Researcher: The target is a chorismate mutase domain-containing protein from an unclassified Peregrinibacteria bacterium. The site spans helical surfaces rich in charged residues and an adjoining loop, and the binder is an antibody Fv.

Target sequence: MMIDDLRGQIDVLDKKILSLLKERFVIAQQIGDLKKGNDLPVVDEDREALILKKLAEVSIKEGLNPDFVCSVYELIFKESRRLQC

Starting Fv: VH: DVQLQESGPSLVKPSQTLSLTCSVTGDSNIYGKWSWIRKFPGNRLEYMGYVGVGGFTDYNPSLKSRISITRDTSKNQYYLDLNSVTTEDTATYYCANYSMAYWGQGTLVTVSA VL: DIVLTQSPATLSVTPGNSVSLSCRASQSVRADLHWYQQKSHESPRLLIKAAKTRESGIPSRFSGSGSGTDFTLSINSVETEDFGMYFCQQRLSDPPTFGGGTKLEIK

Predicted starting complex, target first:
């Protein structure tokens, strides 16, 4: 298997990652609309902490670096909060 | 419950680095996120930044060139370094959890020649 | 940065009377506005989160209201332990910011 074949497989996976990220942000915006309609706060720090705890546990089971995964989700949370404003 | 305590020098000379430690005890989550806040003379509070899981940091832009917040999870300790201090950095420094529901007792740091 | 303007700067009250403290934001903070109490030589204590939700252990005489730009902390029948500083805080727009505070003191 050539390096170029593996790079092609990564390109396909990157497109899937972007698609899932877009879907997640669409749902985050829908949640933001409900928060606005009900005068609820945008930021839910306890929910974010709970998600990070679960992601760290899942990461360990999947053989992923939990510190890396949690750092990625910190950035996702920042963008989700921005979209809900 | 979570308990936080700040420690470090109470006097720092101008142009030096202010270094403080936050020690966390109790039912802390090792996946927690921890913030630093300071209170100036005259009761003005300023959020400084946080360190999160995996060492992720997010700093107040006003301090971004001078601030570093780090952690040692094996000691359950979190550190603030503020470089190139001036007398305007004289304040009481607090550590707190991310939602700022739990605060340390605070430590007064005076910057004076 | 979002500026939070608290008024009045000082509020003198006789225990047993009720008071309201104002916090106004320079732009909408939605419901992401929080209230803290700080007594002399103590750390800030979270009273009200998300404009109107009392933190656990906070007496029911404390209540919060408002959304967007105008917020109120109300204290019904002020008690002697209530005197001290009160700060509002927003955590919607980065960086989080605090108001300048209202000092509640005995009349």
């Amino acid at each position: 298997m050539m390096i170029d074949d593996l790079r092609g497989q990564i390109d396909v996976l990157d497109k899937k990652i972007l698609s899932l990220l877009k879907e997640r942000f669409v749902i985050a915006q829908q949640i933001g609309d409900l928060k606005k309609g009900n005068d609820l706060p945008v930021v839910d720090e306890d929910r974010e902490a709970l998600i990070l705890k679960k992601l760290a546990e899942v990461s360990i089971k999947e053989g992923l670096n939990p510190d890396f995964v949690c750092s990625v989700y910190e950035l996702i949370f920042k963008e989700s909060r921005r979209l809900q404003c | 419950d979570v308990q936080l305590q700040e420690s470090g020098p109470s006097l720092v000379k101008p142009s030096q680095t202010l270094s403080l430690t936050c020690s966390v005890t109790g039912d802390s989550n090792i996946y927690g996120k921890w913030s630093w806040i300071r209170k100036f003379p005259g009761n003005r509070l300023e959020y400084m930044g946080y360190v999160g899981v995996g060492g992720f940091t997010d700093y107040n832009p006003s301090l971004k060139s001078r601030i570093s917040i780090t952690r040692d999870t094996s000691k359950n300790q979190y550190y603030l370094d503020l470089n190139s201090v001036t007398t305007e950095d004289t304040a009481t420094y607090y550590c707190a959890n991310y939602s700022m529901a739990y605060w340390g007792q605070g430590t007064l740091v005076t910057v004076s020649a | 940065d979002i500026v939070l303007t608290q008024s009045p700067a000082t509020l003198s009250v006789t225990p047993g009377n009720s008071v309201s403290l104002s916090c106004r934001a320079s732009q909408s903070v939605r419901a992401d506005l929080h209230w803290y109490q700080q007594k002399s030589h103590e750390s800030p204590r979270l009273l009200i989160k998300a404009a109107k939700t009392r933190e656990s252990g906070i007496p029911s005489r404390f209540s919060g209201s408002g959304s967007g730009t105008d917020f109120t902390l109300s204290i019904n029948s002020v008690e002697t332990e209530d005197f001290g500083m009160y700060f509002c805080q927003q955590r919607l727009s980065d960086p989080p910011t605090f108001g300048g505070g209202t000092k509640l003191e005995i009349k």

How should I read the results?

Modeller: All structures and binding outcomes here come from computational prediction, not measurement. Numbering is sequential along each chain, with no antibody scheme. HC and LC mark the binder's heavy and light chains, and residues without a prefix are the target's. Each variant is compared with the template, the best design so far.

Researcher: What does V to Q at HC position 53, in CDR-H2, do?

Modeller: Predicted affinity rises, and this variant becomes the template. Valine rests against C70, while the longer glutamine touches both C70 and L52. Elsewhere, HC F56 gains contact with K78 and framework HC R71 forms a salt bridge with D67, though LC A31 leaves L40. The extra reach may help seat the loop.

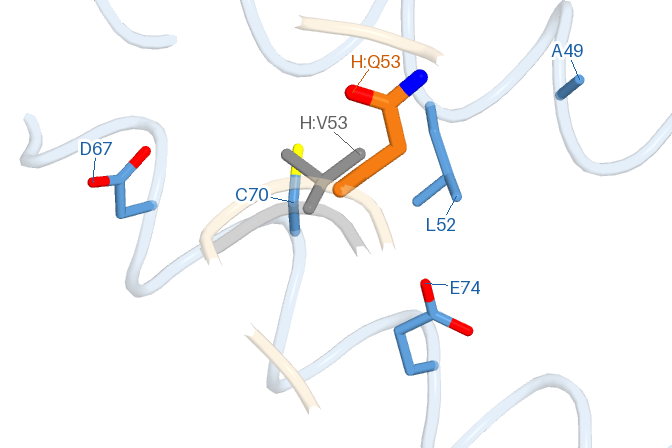
HC V to Q at position 53 near L52 and C70, with the old side chain gray, the new one orange and target residues blue. Each close-up shows one of several predicted models, with close polar atoms joined by dashes; the text counts only contacts that most of the models share.

Researcher: And A to L at LC position 50, in CDR-L2?

Modeller: That is predicted to be very harmful, so the template stays. Alanine lies against P41 in the target's loop. With leucine, the complex cannot be placed reliably, so crowding at the proline is only a plausible explanation.

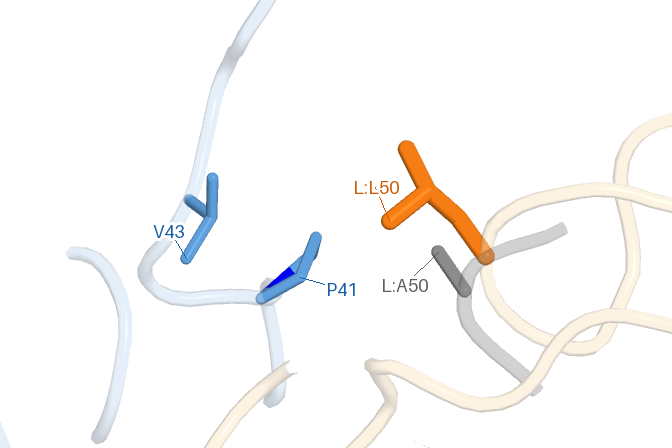
LC A to L at position 50, with P41 and V43.

Researcher: What about G to A at HC position 54 together with A to S at LC position 31, in CDR-L1?

Modeller: This variant is a far poorer predicted binder and is dropped. HC G54 grazes D67, C70 and S71, and LC A31 sits against P41. The swaps add bulk near a helix and polarity near the proline, but no dependable arrangement emerges, and the pair cannot show which matters.

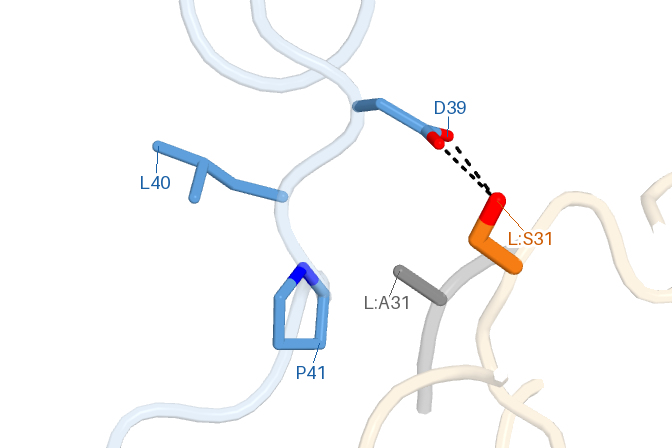
LC A to S at position 31, with D39, L40 and P41.

Researcher: Suppose we combine S to K at HC position 99, in CDR-H3, with D to G at LC position 32, in CDR-L1?

Modeller: Predicted affinity falls steeply, and neither is kept. In the template, HC S99 touches E45, while LC D32 lies against P41 and V42 and hydrogen-bonds to the backbone of V42 and V43. Glycine has no side chain to make such bonds, but the variant's binding geometry is uncertain and the lysine could also be responsible.

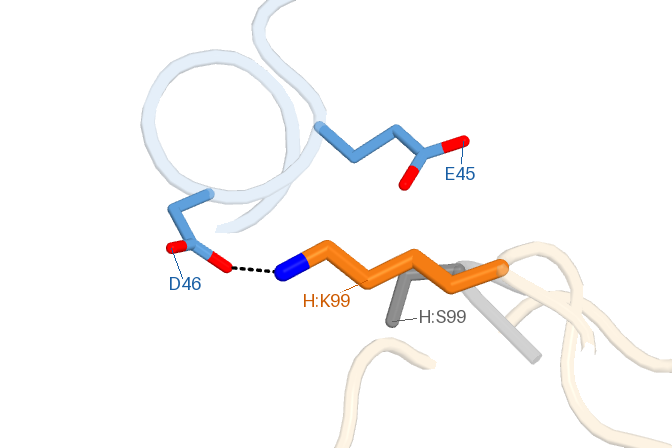
HC S to K at position 99, with E45 and D46.

Researcher: How does Y to K at HC position 98, in CDR-H3, fare?

Modeller: It is predicted to be harmless but no improvement, so tyrosine stays. Both side chains touch E45, and lysine adds a salt bridge to it, as does HC K33. However, LC R91 loses its own bridge to E45, so the glutamate may simply be trading partners.

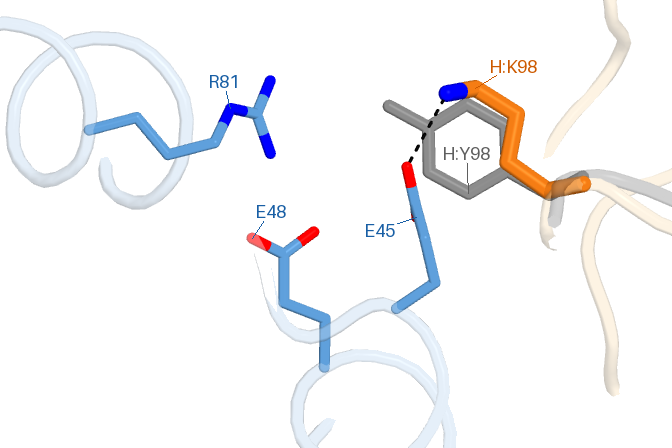
HC Y to K at position 98, with E45, E48 and R81.

Researcher: What happens with G to A at HC position 54 alone?

Modeller: It gives a poorer predicted binder and is set aside. The new methyl group meets D67, but the contacts of HC Y50 with E74, HC F56 with S71 and HC R71 with D67 disappear. CDR-H2 seems to need glycine's small size or backbone freedom here. The loss is milder than with the earlier pair, suggesting that the serine at LC 31 added to that one.

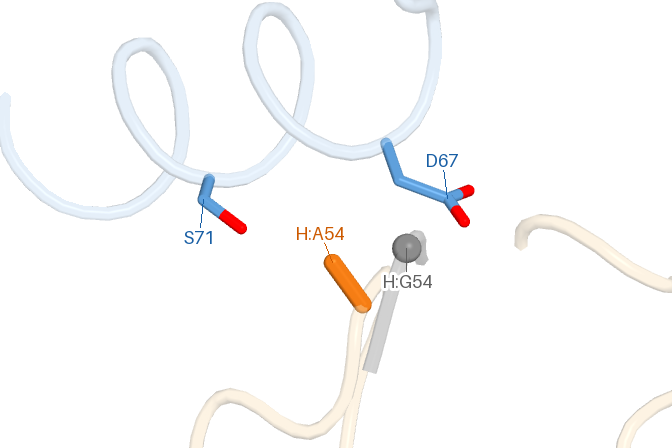
HC G to A at position 54, with D67 and S71.

Researcher: And Y to W at HC position 31, in CDR-H1?

Modeller: Predicted affinity holds about level, and the template is unchanged. Either ring lies against K53, whose long hydrocarbon stem can suit an aromatic face. The larger ring finds no additional partner.

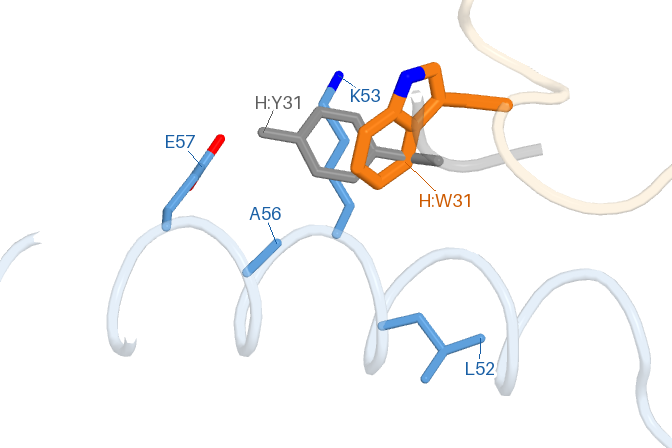
HC Y to W at position 31, with L52, K53, A56 and E57.

Researcher: What comes of D to S at HC position 58, in CDR-H2?

Modeller: The swap is predicted to be harmless, though with no gain it is not adopted. Aspartate forms a salt bridge with K78, whereas serine has no lasting contact. HC Y50 also loses its hydrogen bond to E74, while the HC G54 backbone gains one to S71. Either the bridge is worth little or the rearrangement offsets its loss.

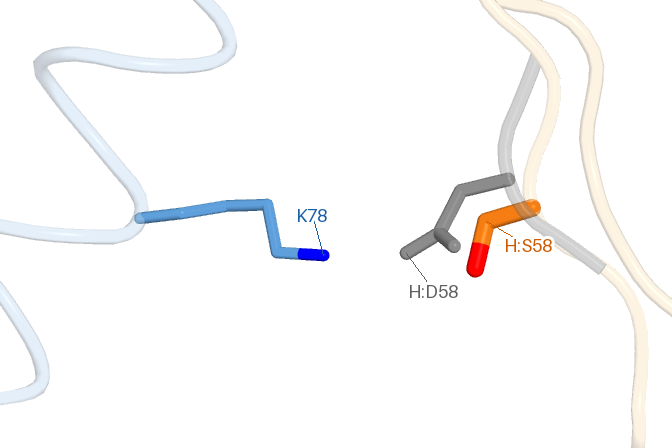
HC D to S at position 58, with K78.

Researcher: What about Y to D at HC position 98?

Modeller: This one is predicted to be helpful and becomes the template. Tyrosine rests on E45, while aspartate only brushes E45 and A49. Hydrogen bonds appear from HC Y50 to K78 and from the HC G54 backbone to S71, but HC K33 loses its salt bridges to E48 and E74. The local contacts do not explain why an acid does better beside a glutamate; a shift in the overall fit may.

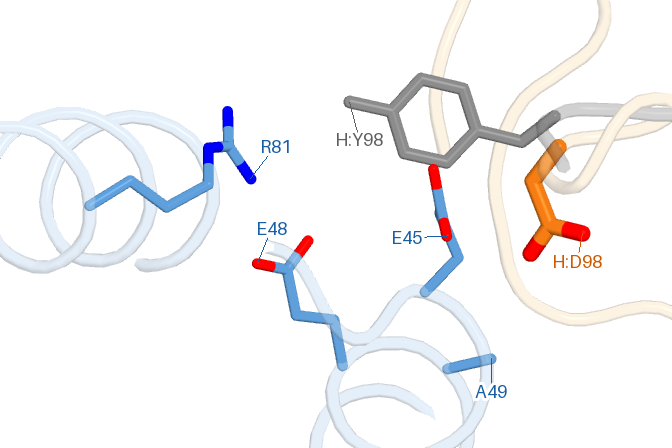
HC Y to D at position 98, with E45, E48, A49 and R81.

Researcher: And Y to F at HC position 31 with K to R at HC position 33, both in CDR-H1?

Modeller: Together they make a better predicted binder, and both enter the template. The ring at HC 31 moves from A49 and K53 to K53 and A56. Arginine restores the salt bridges to E48 and E74, although, like lysine, it sits near the positive R81. Its broad charged group may span two glutamates more easily, but neither swap can take sole credit.

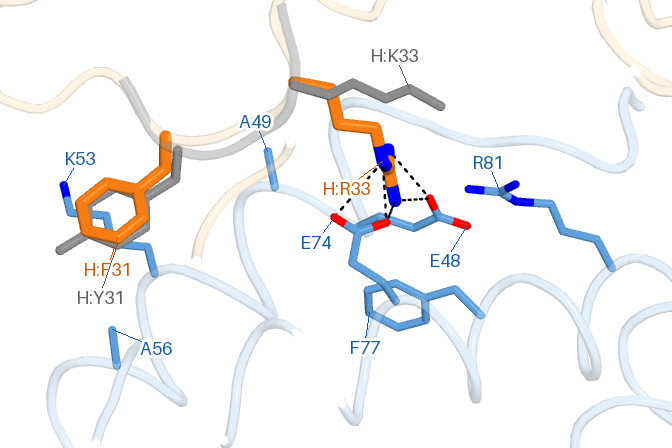
HC Y to F at position 31 and K to R at position 33, with E48, K53, A56, E74 and R81.

Researcher: What does D to Y at LC position 32 do?

Modeller: Predicted affinity falls sharply, so aspartate stays. Tyrosine still touches V42 but gives up P41 and the hydrogen bonds to the backbone of V42 and V43. LC R30 also slips off V42 and lies close to the like-charged K36. A compact hydrogen-bond acceptor appears to anchor this loop, which also fits the result for the pair containing glycine here.

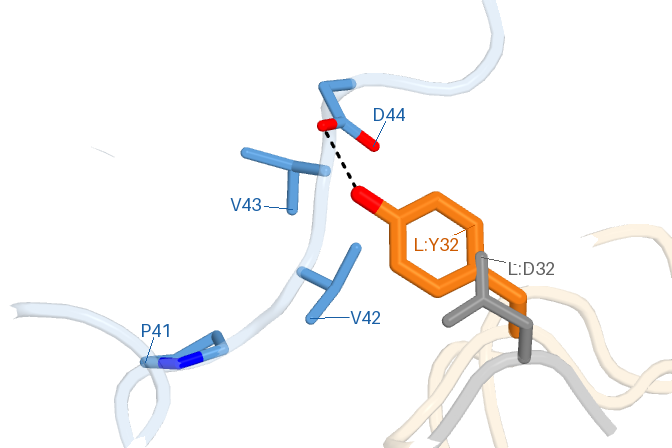
LC D to Y at position 32, with P41, V42, V43 and D44.

Researcher: How about Y to H at HC position 50, in CDR-H2?

Modeller: That is predicted to be harmful and is not carried forward. Tyrosine hydrogen-bonds to E74, whereas histidine makes no persistent contact with the target. It is probably too short to reach the glutamate.

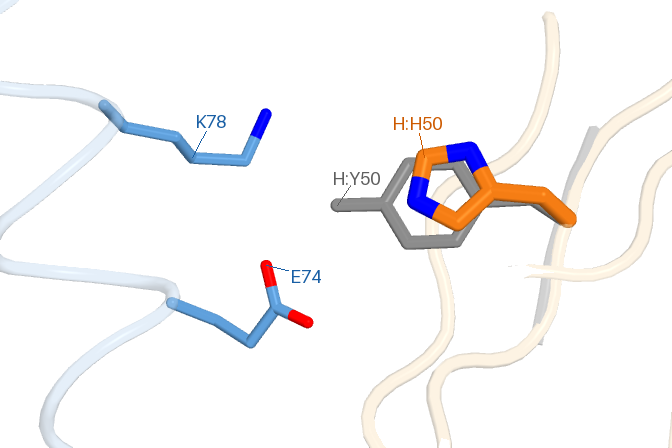
HC Y to H at position 50, with E74 and K78.

Researcher: Suppose we pair F to L at HC position 31 with S to Y at HC position 99?

Modeller: The result is a much poorer predicted binder, and the template stands. Leucine keeps K53 but loses A56. Where serine skims E45 and D46, tyrosine presses against E45 and hydrogen-bonds to E48, while HC D98 loses E45. Even new LC contacts with D46 and D39 do not compensate. The missing ring at HC 31, the bulk at HC 99, or both could be the cause.

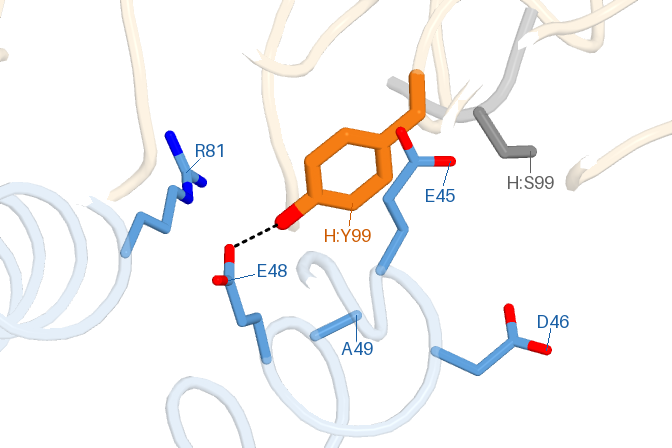
HC S to Y at position 99, with E45, D46, E48, A49 and R81.

Researcher: And D to Y at HC position 98 with S to N at HC position 99?

Modeller: Predicted affinity is about the same, so the template is retained. Tyrosine keeps the contact with E45, removes a negative charge near D46 and hydrogen-bonds to R81. Asparagine meets E45 more fully than serine does, but the HC G54 backbone bond to S71 is lost. These changes may balance, and aspartate does not seem essential at HC 98.

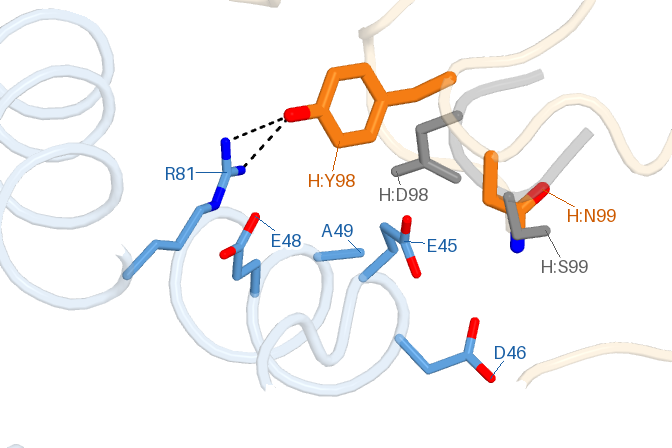
HC D to Y at position 98 and S to N at position 99, with E45, D46 and R81.

Researcher: What about F to S at HC position 31 with R to Y at LC position 30, in CDR-L1?

Modeller: The pair is predicted to be strongly harmful and is discarded. Serine loses phenylalanine's contacts with K53 and A56. Tyrosine still lies against K36 and V42 but lacks arginine's hydrogen bond to the Q84 backbone. Both swaps remove contacts, so their shares of the loss are unknown.

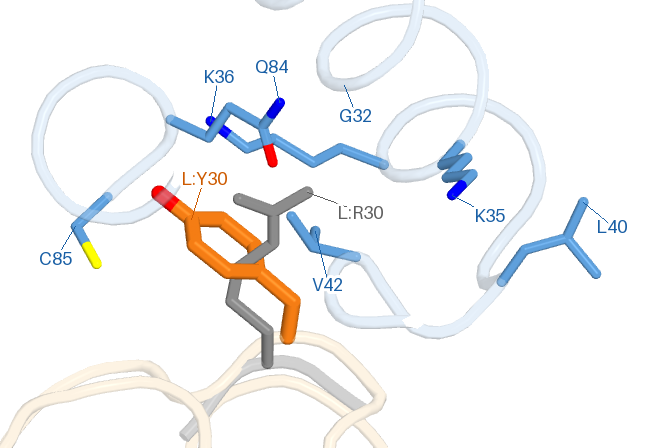
LC R to Y at position 30, with K36, V42, Q84 and C85.

Researcher: Which design comes out best overall?

Modeller: The one with four HC swaps: Y to F at position 31, K to R at 33, V to Q at 53 and Y to D at 98. It is a far better predicted binder than the start, with a confidently modelled interface.

Its sequence is: VH: DVQLQESGPSLVKPSQTLSLTCSVTGDSNIFGRWSWIRKFPGNRLEYMGYVGQGGFTDYNPSLKSRISITRDTSKNQYYLDLNSVTTEDTATYYCANDSMAYWGQGTLVTVSA VL: DIVLTQSPATLSVTPGNSVSLSCRASQSVRADLHWYQQKSHESPRLLIKAAKTRESGIPSRFSGSGSGTDFTLSINSVETEDFGMYFCQQRLSDPPTFGGGTKLEIK

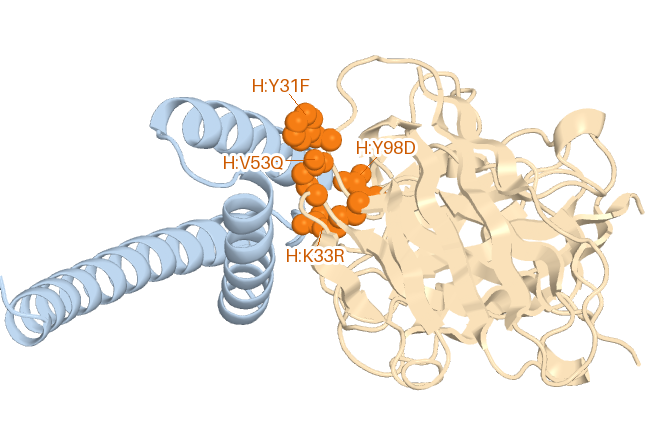
The whole final complex, with the target pale blue, the binder pale orange and side chains that differ from the start as orange spheres.

Researcher: So what does this target want from a binder?

Modeller: Along the helices, the predictions favor an aromatic ring at HC 31 against K53 and arginine at HC 33 between E48 and E74, though that evidence comes largely from paired swaps. They also favor tyrosine at HC 50 reaching E74, glutamine at HC 53 beside C70 and glycine at HC 54 near S71. HC F56 covers the neighboring helix surface, while HC 58 and 98 tolerate substitution.

At the target's loop, they favor aspartate at LC 32 to bond with the V42 and V43 backbone, and small alanines at LC 31 and 50 against P41. LC R30, bonded to the Q84 backbone, seems worth keeping. The predictions argue against added bulk at LC 32, LC 50 or HC 54, and more tentatively at HC 99. An extra salt bridge to E45 brings no expected gain when it displaces another.